Designing a nanobody against a polymerase beta nucleotidyltransferase domain

The target is a polymerase beta nucleotidyltransferase domain-containing protein from the FCB group of bacteria, and the sequence used may be just one domain of it: MALCIEDNHLEAVQRILNLHFEGMEVWAHGSRVTGVDLTPETELELVAISERPLSFEVMTAVEKAFVDSGLPFRVDIMDWAKLPESLQKQIKKEHVVVQAAAEQ

The starting binder is a nanobody (VHH) of 119 residues: EVQLVESGGGVVQPGGSLRLSCAASGFTFRDHVMSWVRQAPGKGPEWVSSIGLKGHYTMYADSVKGRFTISRDNSKNTLYLQMNSLRPEDTALYYCAKDPLPGSPFIRSSQGTLVTVSS

Predicted complex (target, then binder):
Amino acid sequence: MALCIEDNHLEAVQRILNLHFEGMEVWAHGSRVTGVDLTPETELELVAISERPLSFEVMTAVEKAFVDSGLPFRVDIMDWAKLPESLQKQIKKEHVVVQAAAEQ
Amino acid sequence: EVQLVESGGGVVQPGGSLRLSCAASGFTFRDHVMSWVRQAPGKGPEWVSSIGLKGHYTMYADSVKGRFTISRDNSKNTLYLQMNSLRPEDTALYYCAKDPLPGSPFIRSSQGTLVTVSS
Repeated sequence: MALCIEDNHLEAVQRILNLHFEGMEVWAHGSRVTGVDLTPETELELVAISERPLSFEVMTAVEKAFVDSGLPFRVDIMDWAKLPESLQKQIKKEHVVVQAAAEQ
Repeated sequence: EVQLVESGGGVVQPGGSLRLSCAASGFTFRDHVMSWVRQAPGKGPEWVSSIGLKGHYTMYADSVKGRFTISRDNSKNTLYLQMNSLRPEDTALYYCAKDPLPGSPFIRSSQGTLVTVSS
């Protein structure tokens, strides 16, 4: 499965994720993974693969970084540990890894 | 210009509930953390709660945790505070605010809405 995103935009996304979620696995899901009804403005849907809920400060800092990034689409980032199990199962079946977990 | 208009305050008995609203205009509401701040008579401002851009993340002062719920509707540019199990110490003028987090300076830009909790 490939992520439907321009390379330069993906690089910008990955830079922000590396800064704010260093070492944490992050997945893309939703329309840009399924390829359905895409436009340049289609929202990028991400989930940080957390074991425990992430802090308000961490999550709002990354949200603000995406607002300030100048990307032509909005980025919605969710905290895996806070998602209902049914949504977790759905995302496991259909996602793209955007940032791999760091070893150690 | 940034405008924030609070409503929903009133007089209630201890244990009662109120729902505050804040109508926002003059900025891109969905791009900002929003907060509730309150000021009791004769006291400085006290941060109450904050909510992230999409409403997925919330934070509360210890004094209100479990009793107050912050929410937002980005399609209506509106911030809310559901206040349950109200206590006399919750009596204050309540303001919504753009961007402030705990420890940040608060600069009042609105009249607020008065909540009075008395027996």

Residues are numbered sequentially along each chain, without an antibody numbering scheme. All structures and outcomes here are computed, and none has been measured.

The site on the target has a helical side, running from Phe56 through Met59, Thr60 and Glu63 to Val67. Beside it lie a strand from Val75 to Asp79, the loop residues Glu43 and Arg74, and Lys82 in a further helix. In the starting model, binder Ser50, Tyr57, Met59 and Leu101 gather around target Phe56, and Tyr57 also hydrogen bonds to the backbone of target Ile77. On the more polar side, binder Asp31 pairs with target Arg74, binder Lys54 pairs with target Glu43, and binder His56 hydrogen bonds to target Asp76. Each design is made from the running best and compared with it, beginning with this starting nanobody.

1. R30E, G52R and Y57M are made together, and the design ranks far lower than the start. Beforehand, binder Arg30 lies against target Arg74, Gly52 just grazes the target helix, and Tyr57 rests on target Phe56, Met59 and Glu63. The variant cannot be placed reliably on the target, so there are no new contacts to read. Crowding by the new arginine and loss of the tyrosine ring are both plausible causes, but the edits cannot be separated.

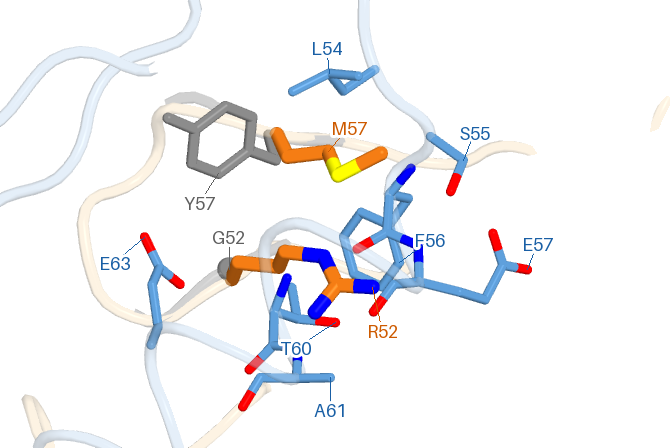
Y57M and G52R laid onto the earlier pose near target Phe56, Thr60 and Glu63, with old side chains gray, new ones orange and target residues blue. Here and below, any dashes link polar atoms that lie close in one sampled model; only those that persist from model to model count as bonds in the text.

2. With M59Y alone, the design ranks far lower. The binder's Met59, just past the CDR2 loop, normally leans on target Phe56, and with tyrosine there the model finds no dependable binding arrangement. Methionine can bend to fit around a ring, and a broad, stiff aromatic group probably cannot occupy the same space.

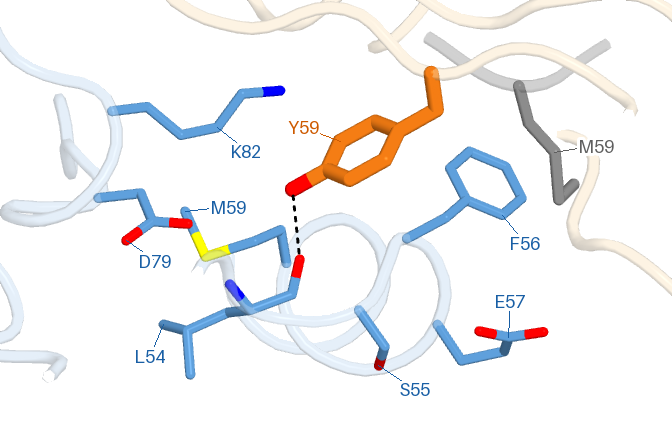
Binder edit M59Y beside target Phe56, Glu57, Met59 and Lys82.

3. S50W also ranks far below the running best. Binder Ser50 sits at the base of CDR2, in contact with target Phe56, whereas the tryptophan variant has no trustworthy pose. If a side chain as short as serine already reaches the phenylalanine, an indole is likely to fill the room that the target's ring needs.

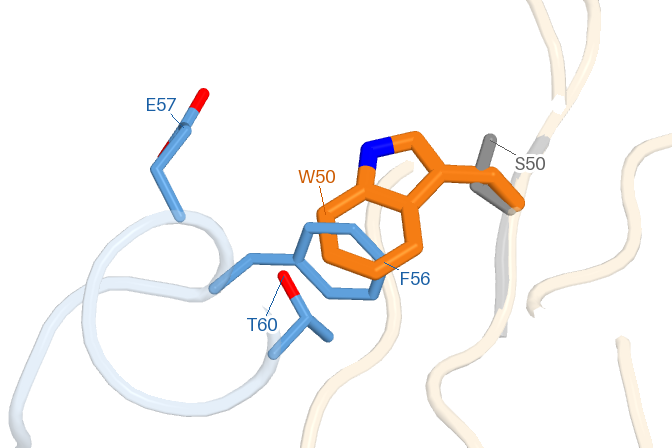
S50W superimposed on the earlier pose, with target Phe56, Glu57 and Thr60.

4. D31N leaves the ranking essentially unchanged, and the edit is not kept. In CDR1, binder Asp31 touches target Val67 and forms a salt bridge with target Arg74. Asparagine has nearly the same shape, keeps the Val67 contact and hydrogen bonds to Arg74. A neutral polar partner therefore seems to serve this arginine about as well as a charged one.

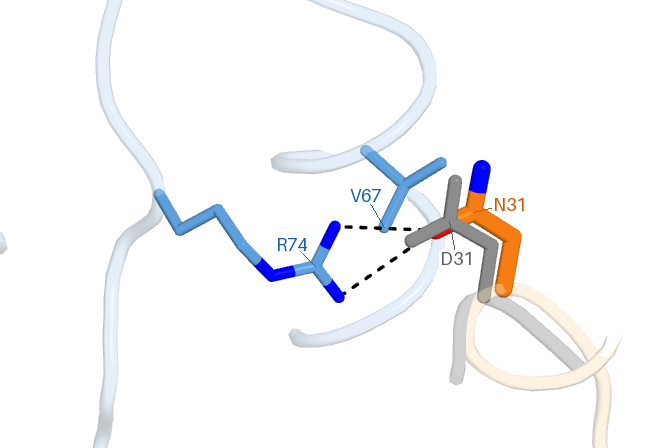
D31N with target Val67 and Arg74.

5. The combination of R30T, S50N and L53D ranks far lower. The original binder residues each have a partner on the target: Arg30 meets Arg74, Ser50 meets Phe56, and Leu53 lies against Glu63 while hydrogen bonding to it through the backbone. Where the variant sits is uncertain. An aspartate at 53 might repel Glu63, or an asparagine at 50 might crowd Phe56, but neither is tested alone.

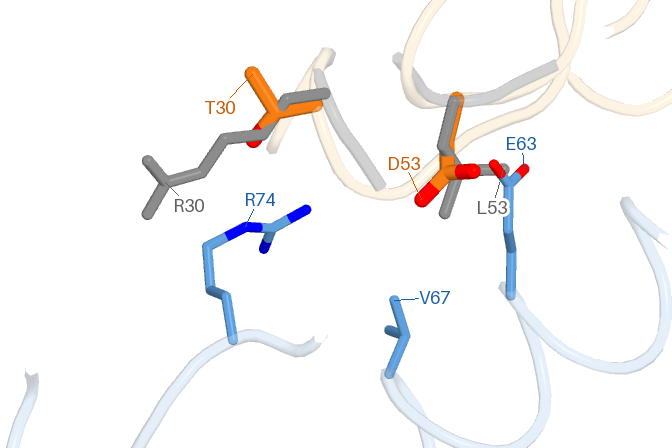
L53D and R30T laid onto the earlier pose, near target Glu63, Val67 and Arg74.

6. G52Y gives a design that ranks far lower. Binder Gly52 makes only glancing contact with target Phe56, Thr60 and Glu63, and the tyrosine version yields no convincing complex. The binder backbone probably passes too close to the helix to admit a ring, which would also fit the result with arginine in design 1.

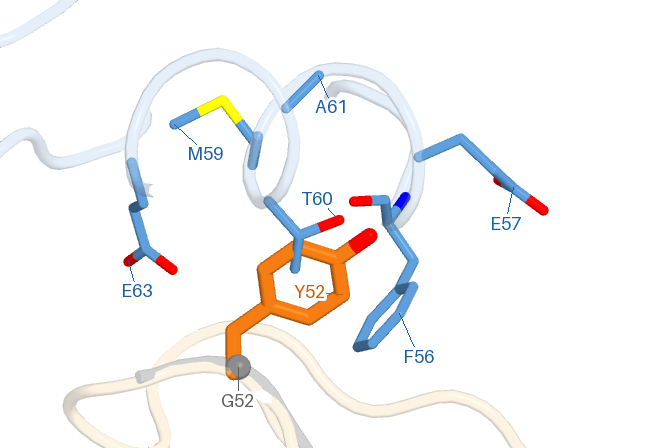
G52Y overlaid on the earlier pose, facing target Phe56, Thr60 and Glu63.

7. G52S, K54R and P100L are made together, and the design ranks higher, becoming the running best with all three edits. Binder Ser52 brushes the helix as lightly as glycine does. Arg54 keeps the lysine's salt bridge to target Glu43 and adds one to target Asp76, although it also comes near the positive target Arg74. Position 100, in CDR3, has no lasting contact as either proline or leucine. Elsewhere, binder Val33 gains target Phe56, and binder Tyr57 trades its contact with Glu63 for Asp79 and Lys82. A broad guanidinium group spanning the acids is an attractive explanation, but no edit is isolated here.

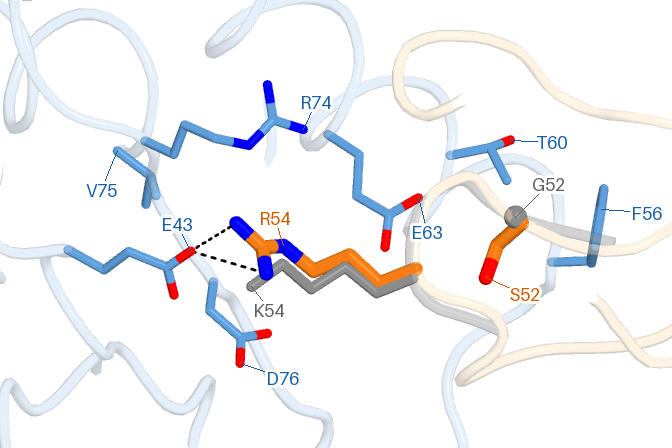
K54R and G52S among target Glu43, Phe56, Glu63, Arg74 and Asp76.

8. Adding H32Y, V33P and I107D produces a design that ranks lower than the new running best. Binder His32 has no stable contact, and tyrosine there only skims target Lys64. Val33 touches both Phe56 and Thr60 of the target, while proline retains only Thr60. Binder position 107 makes no consistent contact in either form. The lost packing on Phe56 may matter, though the proline or the new charge could also disturb the nanobody's own loops.

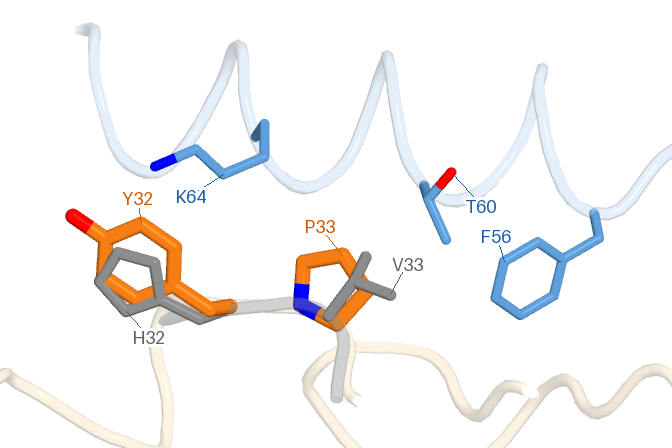
V33P and H32Y next to target Phe56, Thr60 and Lys64.

9. The Y57L design ranks lower. In the running best, binder Tyr57 lies across target Phe56, Met59, Asp79 and Lys82 and hydrogen bonds to the backbone of Ile77 and Asp79. Leucine keeps only the hydrophobic contacts with Phe56 and Met59. Binder His56 also loses its hold on target Asp76 and Met78, and the backbone bond from binder Leu53 to target Glu63 disappears. Leucine seems to suit the helix but lack the reach and polarity to engage the strand.

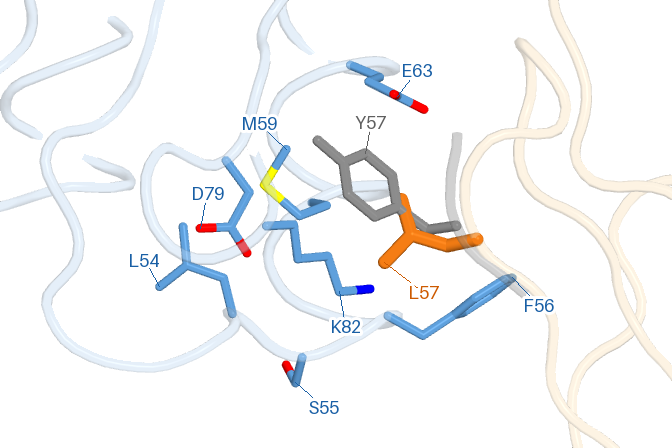
Y57L with target Phe56, Met59, Asp79 and Lys82.

10. After S52I, the design ranks far lower. Binder Ser52 scarcely meets target Phe56, Thr60 and Glu63, yet replacing it with isoleucine leaves the docking unresolved. Light contact need not mean spare room. Taken with G52Y, this suggests a narrow gap that takes neither a ring nor a branched hydrophobic side chain.

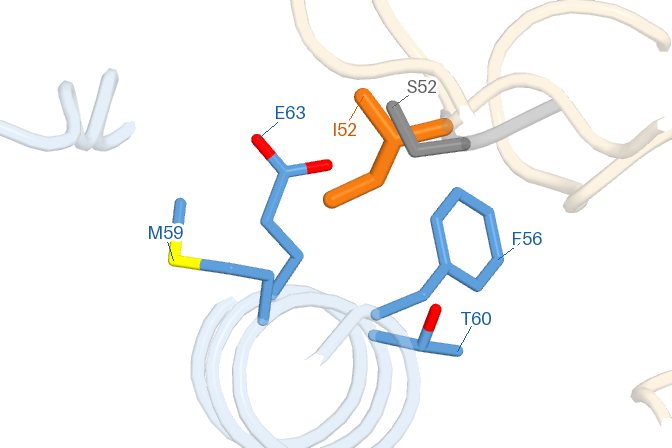
S52I opposite target Phe56, Met59, Thr60 and Glu63.

11. H56R ranks higher and is carried forward. Binder His56 hydrogen bonds to target Asp76 and rests against Met78 on the strand. Arginine preserves the Met78 contact and turns the hydrogen bond into a salt bridge, so Asp76 now pairs with both Arg54 and Arg56 of the binder. The better charge match appears to outweigh the loss of the backbone bond from binder Leu53 to target Glu63.

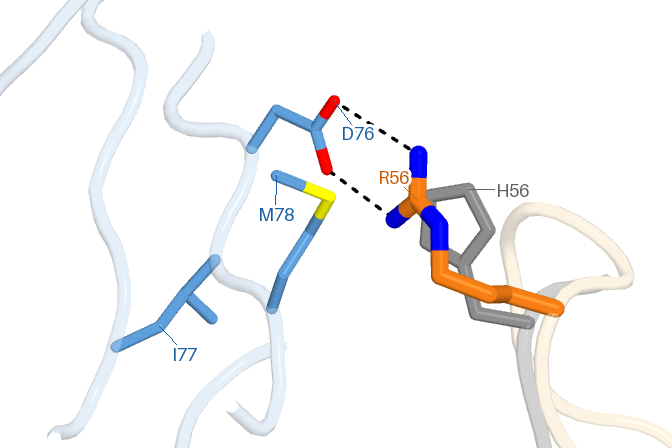
H56R alongside target Asp76, Ile77 and Met78.

12. At the same position, R56G ranks far lower than the running best. Removing the binder's arginine side chain takes away both the salt bridge to target Asp76 and the packing on Met78. The glycine backbone picks up a hydrogen bond to target Lys82, while neighbouring Tyr57 loses its bond to the backbone of target Asp79. The side chain at 56 probably helps seat this part of CDR2 on the strand, and glycine's flexibility may add to the cost.

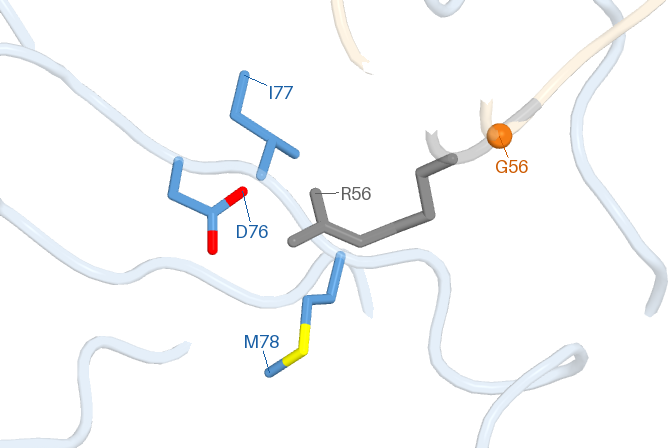
R56G with target Asp76, Ile77 and Met78.

13. The design carrying R30K ranks far lower. Binder Arg30 lies against target Arg74 despite their shared positive charge. Lysine remains close to that charge but no longer makes the packing contact. Flat guanidinium groups can stack on one another, so lysine may keep the repulsion while giving up the compensation. Even so, the visible change is small for so large a drop.

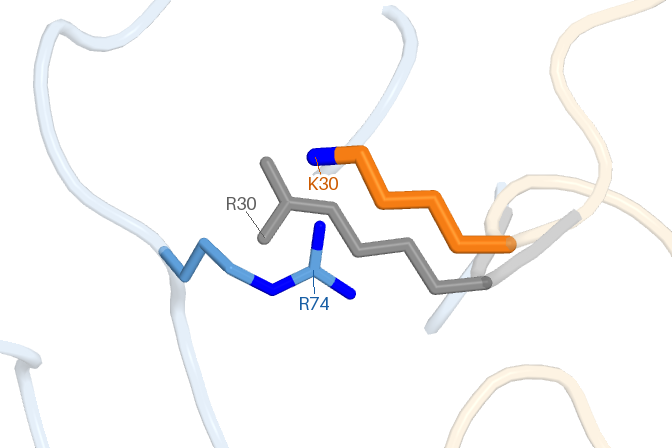
R30K near target Arg74.

14. With S52D the design ranks higher, and it takes over as the running best. Binder Ser52 by this stage rests on target Phe56, whereas aspartate lies against target Glu63, bringing negative charges close together. That would ordinarily be unfavorable, and the contacts do not explain the gain. Aspartate is at least short and polar, consistent with the limited room inferred at this position.

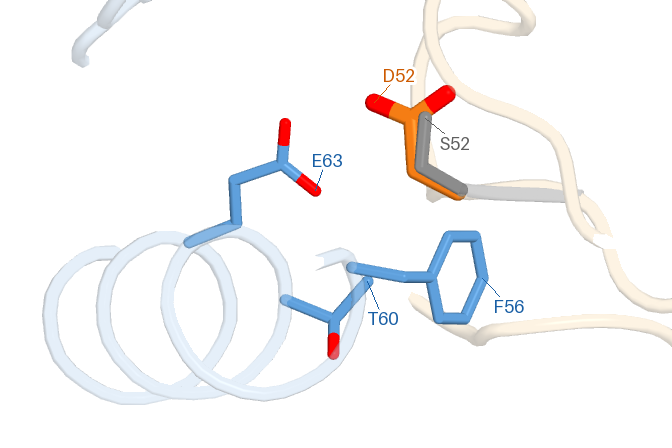
S52D beside target Phe56, Thr60 and Glu63.

15. Y57F ranks lower than this running best. The binder's phenylalanine keeps the ring contacts with target Phe56, Met59, Asp79 and Lys82, but the hydrogen bond to the Asp79 backbone is gone. Binder Arg56 also slips off target Met78. Because the edit removes only the hydroxyl, it gives the cleanest indication that this group contributes to predicted binding.

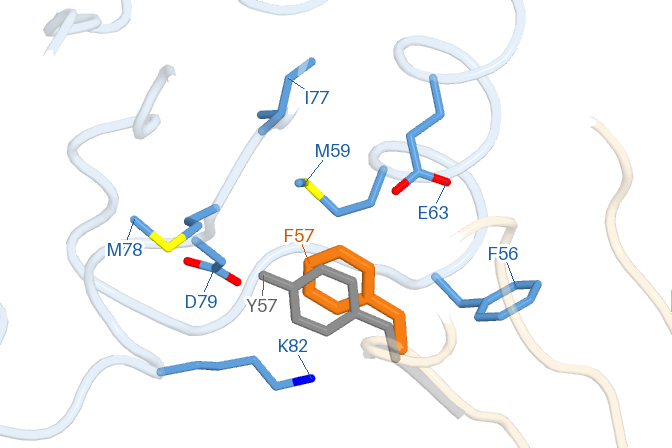
Y57F among target Phe56, Met59, Met78, Asp79 and Lys82.

16. With Y57N, the design likewise ranks lower. Asparagine still touches target Phe56 and forms a hydrogen bond to Lys82, but it gives up the tyrosine's packing on target Met59, Asp79 and Lys82, along with the bond to the Asp79 backbone. Binder Arg54 also loses a hydrogen bond to the backbone of target Val75, and binder Met59 leaves target Glu57. Read with the leucine and phenylalanine variants, this suggests that position 57 works best with a ring and a polar tip together.

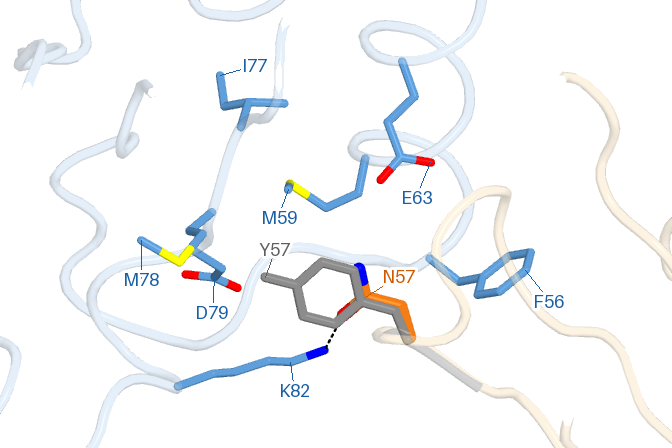
Y57N with target Phe56, Met59, Asp79 and Lys82.

The overall best is design 14, which differs from the start by G52D, K54R, H56R and P100L. It ranks far higher than the starting nanobody, and its interface is predicted with confidence.

Its sequence is: EVQLVESGGGVVQPGGSLRLSCAASGFTFRDHVMSWVRQAPGKGPEWVSSIDLRGRYTMYADSVKGRFTISRDNSKNTLYLQMNSLRPEDTALYYCAKDLLPGSPFIRSSQGTLVTVSS

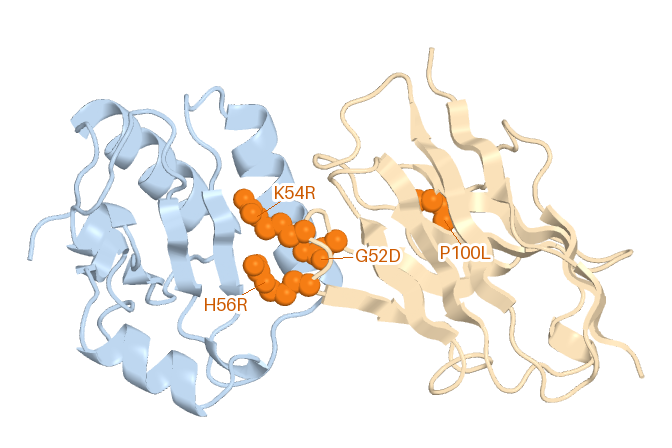
The whole final complex, with the target pale blue, the binder pale orange and the side chains that differ from the start shown as orange spheres.

Against this target, the predictions favor a binder that fits closely around Phe56 on the helix while making polar contacts along the neighbouring strand. Binder Val33, Ser50, Tyr57, Met59 and Leu101 surround that phenylalanine. Tyrosine is preferred at 57, apparently because its ring covers the helix while its hydroxyl reaches the strand backbone. Toward target Glu43 and Asp76, the models favor long, positive side chains at binder positions 54 and 56. Arg56 is supported by single edits, whereas Arg54 arrives only in combination, as does Leu100, which has no steady contact with the target.

Near target Arg74, the predictions prefer arginine to lysine at binder position 30 and accept either aspartate or asparagine at 31. Position 52 does best with a short polar side chain, aspartate ranking above serine despite the nearby target Glu63, so like charges alone are no reason to reject a residue. The changes to avoid in the binder are large aromatics at 50, 52 and 59, isoleucine at 52, removal of the side chain at 56, and loss of either the ring or the hydroxyl at 57.